Researcher: The target is a CENP-V/GFA domain-containing protein from Alphaproteobacteria, possibly just one domain of it: MEKKMIDKTAGCFCGEHKFNVLLDEKPRVFNCHCIDCRKKIGGIISIIQLRENAVDIDKSKLGTYEHSGGSGNKIKKFFCKKCAAPILTYVSKWDKFYLYAGILDDVSILKSAYNIFYEDSHFPFMEISERELKT

The starting binder is a nanobody, numbered sequentially rather than by an antibody scheme: QVQLVESGGGLVQAGGSLRLSCAASGFVSRITSTRWYRQAPGKEREWVAAIFYAEGNTYYADSVKGRFTISRDNAKNTVYLQMNSLKPEDTAVYYCNVPVQLGPGRLVNYWGQGTQVTVSA

Co-folded model of the target and the binder:
Amino acid sequence: MEKKMIDKTAGCFCGEHKFNVLLDEKPRVFNCHCIDCRKKIGGIISIIQLRENAVDIDKSKLGTYEHSGGSGNKIKKFFCKKCAAPILTYVSKWDKFYLYAGILDDVSILKSAYNIFYEDSHFPFMEISERELKT
Amino acid sequence: QVQLVESGGGLVQAGGSLRLSCAASGFVSRITSTRWYRQAPGKEREWVAAIFYAEGNTYYADSVKGRFTISRDNAKNTVYLQMNSLKPEDTAVYYCNVPVQLGPGRLVNYWGQGTQVTVSA
């Protein structure tokens, strides 16, 4: 079975970074409810797993922030230096980059998401039914 | 403006090889990546390979991985697609594409005219 990738566009709020990203036709999306994500973003983080880390952006031009994610895992956040828009998260344990879903131009391909760390510290006003959590 | 000209297509027997070229001209200083796409009759255009200039990383569709190699000659503003072990399923018009950010929020995609690749059984 041949897997197809599609070329999509993303960009930060101010337009300083406008770029292409290669996504699977059915990309994996994660909603992270953990307390670290809430404190960093001011909400839940919705991120798209990048196949082979295929993002067409010069990461040296981005602002960065690095922190430990427990068990020696390092998390590196990338953001626009001008408007602070979050762009990428790198997770060293998986050697994976994730794209913030909110900066993707065409979100219609994001049909569903996994909810992770929901039990840790989700917002009560974002209560997710047991049925939705199973998907 | 950027102009792209593909060359190197043709007729080849299954198992054979071809090398495609994508020559860029015009305002090339802002090109940061090059992609190859292909379109078979009656099908949607599909992505084949990409090279991202900043880190030199290359990427391939599953259907061509291990058979196709994308490379770049920066001095000539030319990107190549070496196609080995060609199959009839590789028959298509091949296009190169470069995205260029011309200003804040302005991403423009430039396309070449395409070059036909035909692989006979």

Where does it sit?

Modeller: Across target strands that carry M5, D7, K18, F19, N20 and L22, and on nearby loops, notably C14 to E16 and R51 to D58. All three of the nanobody's binding loops, CDR1, CDR2 and CDR3, take part, along with some of its framework. Every structure and every effect on binding here is computed, and none is measured.

Researcher: What does R35→K in CDR1 do?

Modeller: Predicted binding is improved, and this becomes the working design. The arginine forms salt bridges with target D7 and D56 and lies against N20, whereas lysine keeps only its contact and salt bridge with D7. Elsewhere, binder N109 gains a hydrogen bond to target N20, while binder D62 and K65 lose an attraction and a repulsion, respectively, with target R51. The slimmer lysine may fit better while still supplying a positive charge.

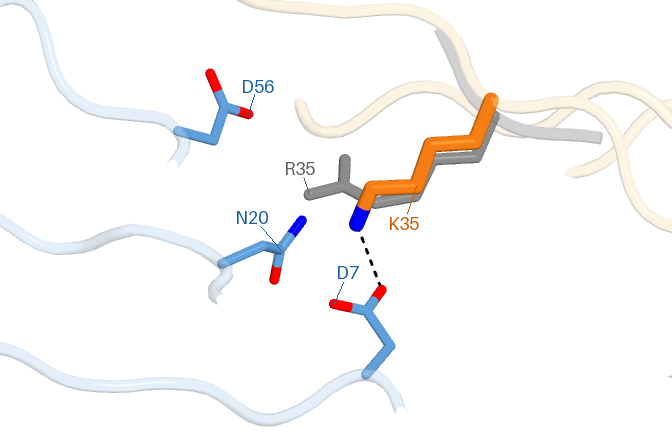
R35→K beside target D7, N20 and D56, with the old side chain gray, the new one orange and target residues blue. In every panel, a dashed line is a polar contact in that particular model; the text counts only contacts that most of the models share.

Researcher: And P104→R, in CDR3?

Modeller: It leaves predicted binding essentially unchanged, so proline stays. Proline only grazes target C14 and G15. Arginine settles against both and makes a salt bridge with target E16, but it also approaches the positive K82 of the target. Attraction and repulsion may roughly cancel.

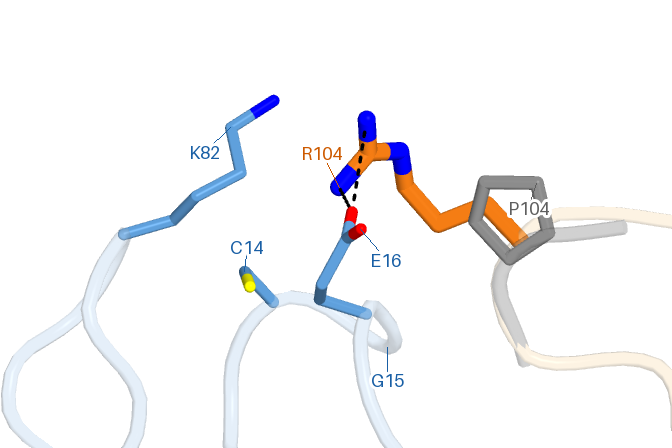
P104→R with target C14, G15, E16 and K82.

Researcher: What about Q101→W in the same loop?

Modeller: Predicted binding is about the same, and the replacement is not kept. Glutamine hydrogen-bonds to the backbone of target K18, while tryptophan just brushes target G15, E16 and K18. That hydrogen bond appears dispensable, and the large ring finds little to rest on.

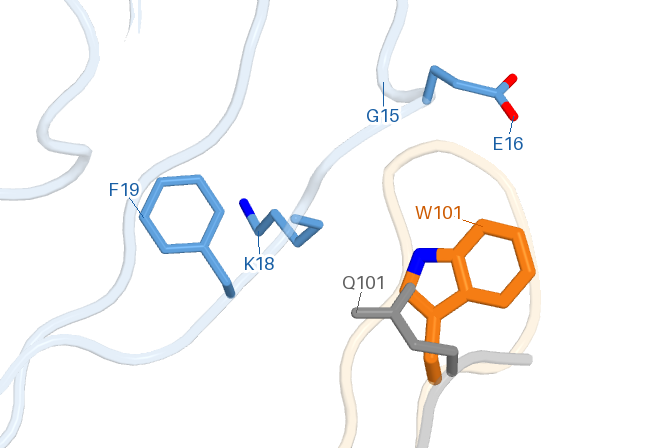
Q101→W near target G15, E16, K18 and F19.

Researcher: How does S33→N in CDR1 fare?

Modeller: Predicted binding is reduced, so the working design keeps serine. Both side chains hydrogen-bond to target D56, and asparagine also presses against it. Binder F52 gains contact with target L22, but binder K65 moves near the like-charged target R51, and the bond from binder N109 to target N20 disappears. A larger residue here may nudge the rest of the interface out of place.

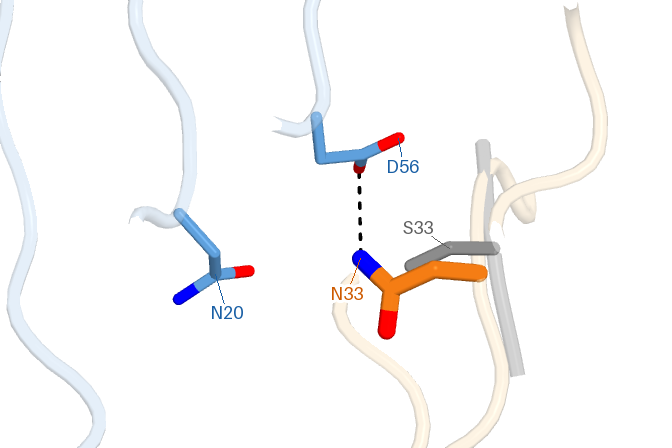
S33→N beside target N20 and D56.

Researcher: Suppose K35→Y and P104→Y go in together.

Modeller: Predicted binding is greatly reduced, and neither is kept. Y35 hydrogen-bonds to target N20 and D56 but gives up the salt bridge with D7. Y104 has no lasting contact, where proline skims target C14 and G15. Binder T32, A54 and N109 also lose their contacts with target D56, D58 and N20, respectively. Removing the positive charge beside D7 is a plausible cause, though the two replacements cannot be separated.

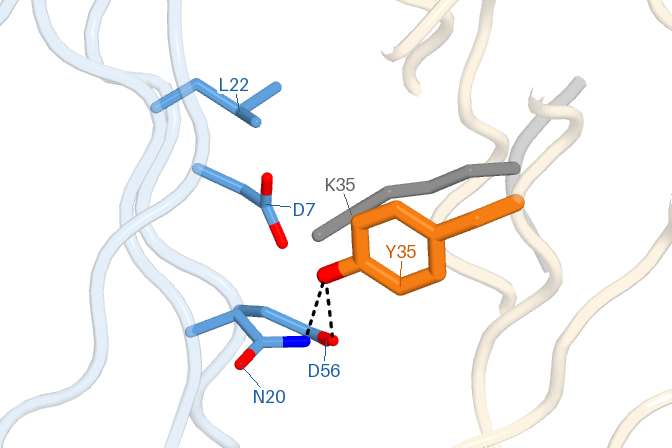
K35→Y with target D7, N20, L22 and D56.

Researcher: What happens with L107→K in CDR3?

Modeller: Predicted binding drops sharply, so leucine stays. It rests against target K18 and F19, and with lysine there is no reliable placement of the nanobody to inspect. I infer that a nonpolar side chain suits this patch, while a positive one would be unwelcome next to target K18.

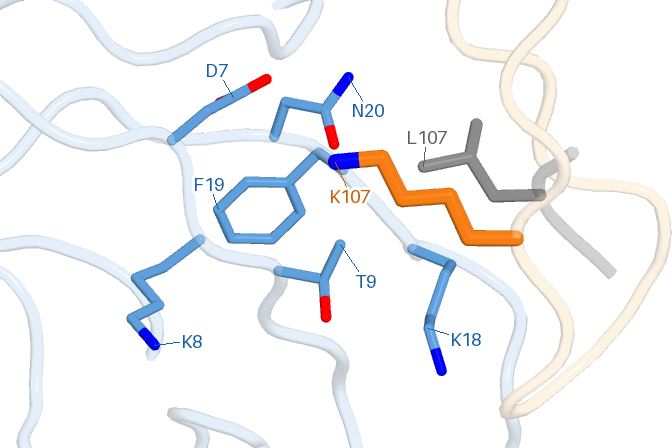
L107→K laid onto the working design's pose, with target D7, K8, T9, K18, F19 and N20.

Researcher: And A54→P in the binder's CDR2?

Modeller: The result is a large reduction in predicted binding, and alanine is retained. It sits against target D58, while the proline variant yields no trustworthy complex. Proline restricts the backbone and removes its amide hydrogen, either of which could disturb a loop lying this close to the target.

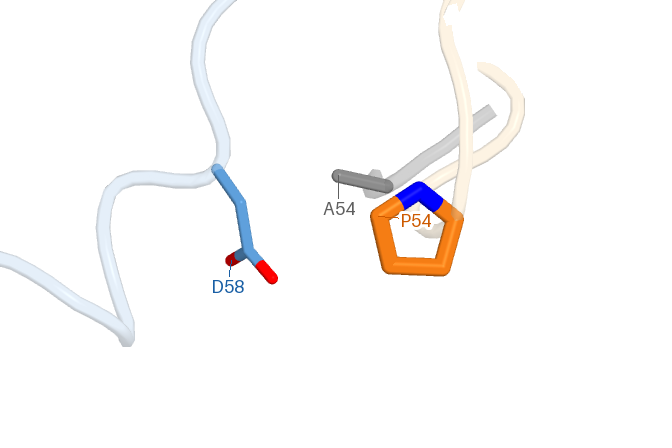
Binder A54→P overlaid on the working design's pose, next to target D58.

Researcher: Back at 107, what does L107→W give?

Modeller: Greatly reduced predicted binding, so the working design stands. Leucine's fit against target K18 and F19 gives way to an uncertain pose. Tryptophan is hydrophobic too, so that property alone seems insufficient. Taken with the lysine result, this suggests the spot favors a compact nonpolar shape.

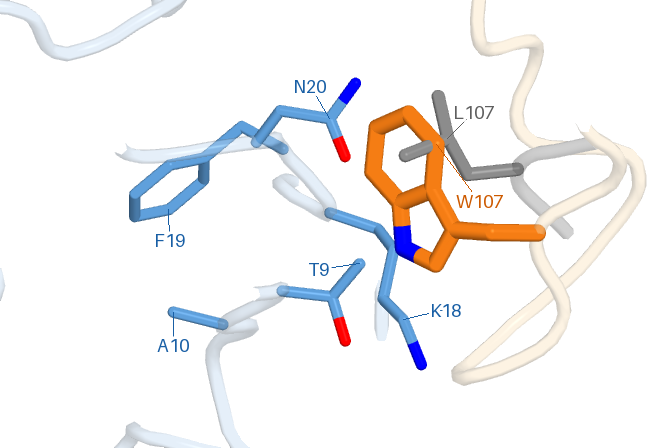
L107→W placed on the working design's pose, with target T9, A10, K18, F19 and N20.

Researcher: How about N109→P, further along CDR3?

Modeller: Predicted binding is improved, and proline joins K35 in the working design. Asparagine's hydrogen bond to target N20 goes, and proline makes no consistent contact of its own, but binder K35 now bonds to N20 instead. The benefit may be indirect, with proline holding CDR3 in a useful shape, though the contacts do not establish that.

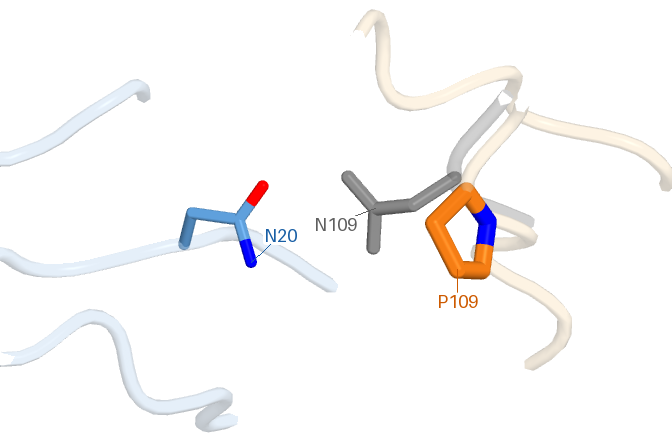
N109→P near target N20.

Researcher: What does T32→D do in CDR1?

Modeller: It reduces predicted binding steeply and is set aside. Threonine hydrogen-bonds to target D56, whereas the aspartate variant has no dependable pose. A negative side chain facing another aspartate would probably exchange that bond for repulsion.

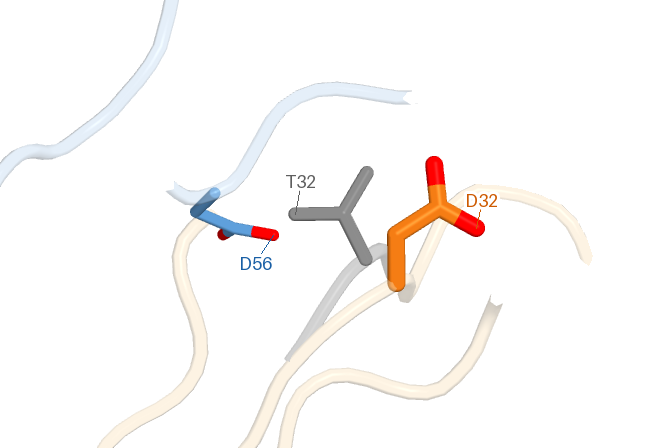
T32→D superimposed on the working design's pose, beside target D56.

Researcher: And F52→D together with Y59→W, both in CDR2?

Modeller: Predicted binding is far weaker, and both original residues stay. Binder F52 covers target A54, V55 and D56, and binder Y59 lies on target E52 and A54. With the pair replaced, the nanobody's position becomes uncertain. Aspartate would remove an aromatic surface and bring negative charge near target D56, and tryptophan might be too bulky, but either or both could be responsible.

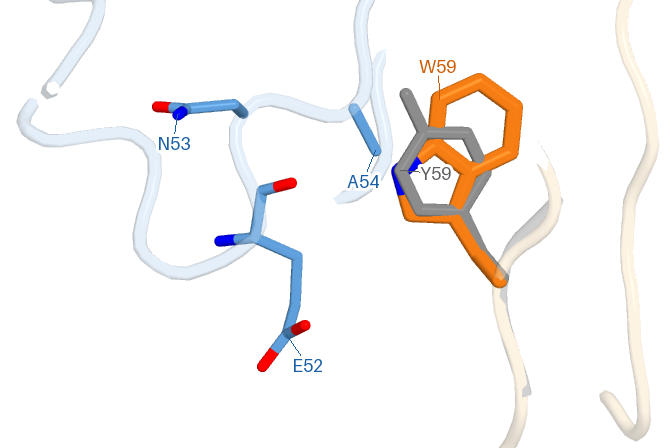
Y59→W laid onto the working design's pose, with target E52, N53 and A54.

Researcher: What comes of combining P99→A and P104→R in CDR3?

Modeller: Predicted binding is improved, and both enter the working design. P99 lightly touches target N20 and D56, and alanine touches only N20, just as lightly. R104 again turns a glancing contact with target C14 and G15 into a close one, pairing with target E16 near K82. Binder F52 extends onto target N20 and L22, and the backbone of binder A54 bonds to target D56. Meanwhile binder T32 and S33 lose their hydrogen bonds to D56, and K35 loses its bond to N20.

The interface seems to reseat itself. P104→R alone makes no clear difference on the earlier design, but P99→A is never tried alone and P109 is now present, so the credit belongs to the pair in this setting.

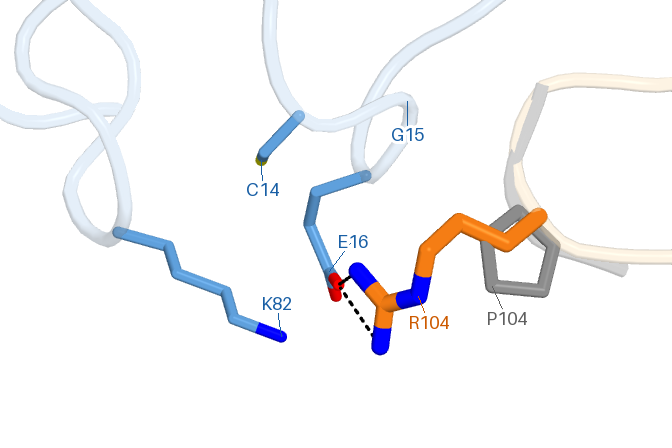
P104→R with target C14, G15, E16 and K82.

Researcher: Does V28→I in CDR1 matter?

Modeller: Predicted binding is practically unchanged, and valine stays. Neither side chain keeps up any contact with the target, so the extra carbon presumably has nothing to act on.

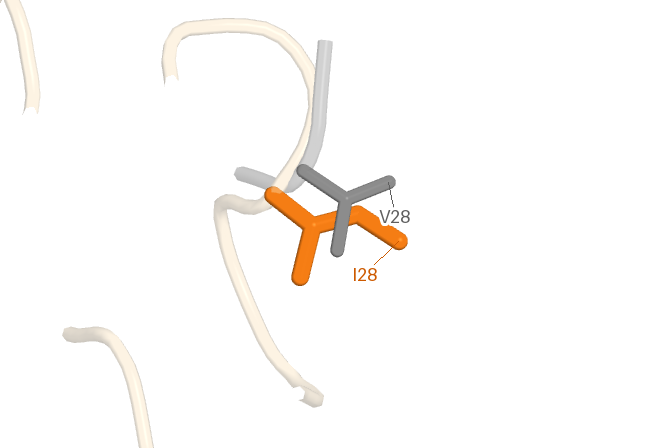
V28→I, with no target residue close enough to be drawn.

Researcher: What about S33→T?

Modeller: Predicted binding is reduced, and the working design holds on to serine. Serine now only skims target N20 and D56, while threonine hydrogen-bonds to D56. Binder Y37 also gains a bond to target D7, and the backbone of binder Y53 gains one to D56. Those added bonds do not explain the decline. Since asparagine also does worse, the position may simply favor serine's small size.

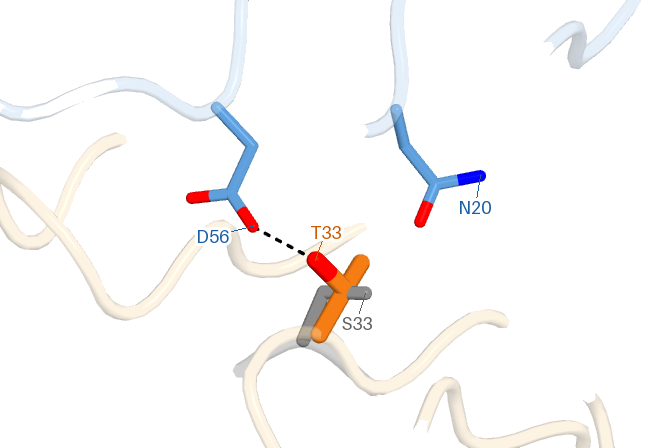
S33→T beside target N20 and D56.

Researcher: And T58→I in CDR2?

Modeller: There is no appreciable change in predicted binding, so threonine remains. Neither residue engages the target steadily, although the neighboring binder Y59 does. Added hydrophobicity seems to achieve little without a surface to meet.

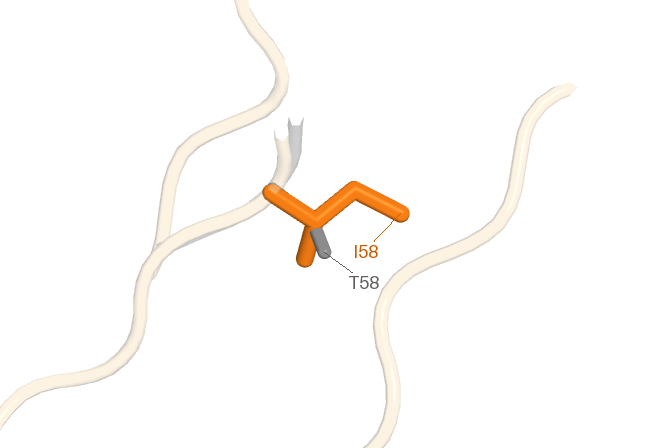
T58→I, with no target residue near enough to show.

Researcher: How does A99→L in CDR3 turn out?

Modeller: Predicted binding is heavily reduced, and alanine is kept. Leucine presses on target N20, which alanine scarcely reaches. Binder K35 regains its hydrogen bond to N20, and the backbone of binder Y53 bonds to target D56. Despite the extra contacts, a bulky side chain over N20 may keep the two surfaces from settling together, as the smaller proline and alanine allow.

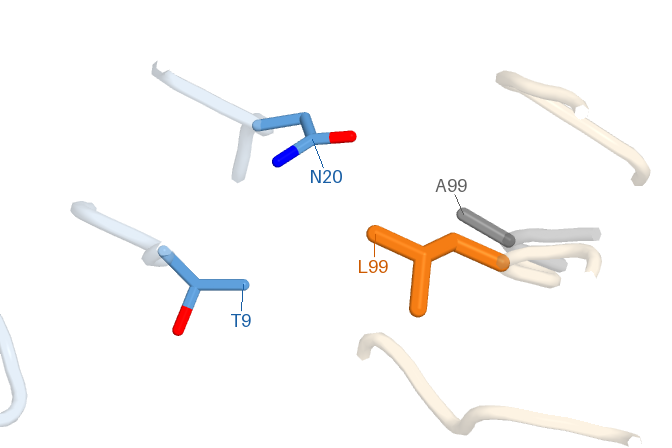
A99→L with target T9 and N20.

Researcher: Which design is best overall?

Modeller: The one carrying R35→K, P99→A, P104→R and N109→P. Its predicted binding is greatly improved over the start, and its interface is modelled with confidence. Its sequence is: QVQLVESGGGLVQAGGSLRLSCAASGFVSRITSTKWYRQAPGKEREWVAAIFYAEGNTYYADSVKGRFTISRDNAKNTVYLQMNSLKPEDTAVYYCNVAVQLGRGRLVPYWGQGTQVTVSA

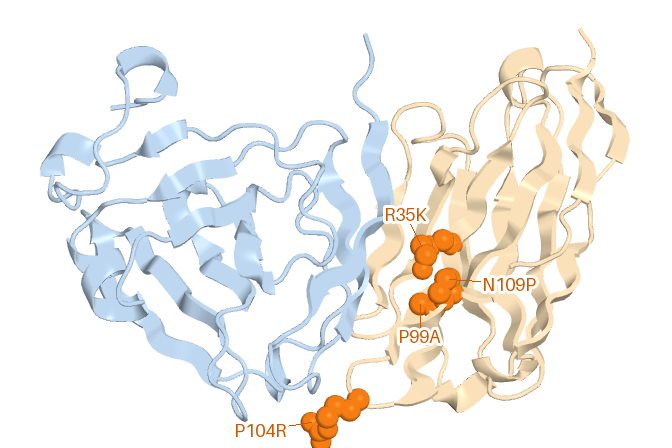
The whole final complex, with the target pale blue, the binder pale orange and the side chains that differ from the start as orange spheres.

Researcher: So what does this target want from a binder?

Modeller: The predictions favor a positive residue at binder position 35 facing target D7, with lysine ahead of arginine, and a compact nonpolar leucine at 107 against target K18 and F19. The best design lays aromatic W47, F52 and Y59 over the target surface formed by M5, L22, A54 and V55, though none of the three is tested alone. Its A54 fits closely along target D56 to D58, and its G105 bonds backbone to backbone with target G15.

Around the edge, binder E46, E55, D62, K65 and R104 form salt bridges with target K4, K59, R51, E52 and E16, respectively. In CDR3, proline is favored at 109, as is alanine at 99 in combination with arginine at 104.

The predictions argue against enlarging binder positions 33 and 99, putting a negative charge at 32 near target D56, using proline at 54, or placing lysine or tryptophan at 107. The replacements at 28, 58 and 101 make little difference. Extra hydrogen bonds are a poor guide here, and the predictions lean toward side chains small enough to let the center of the interface sit close.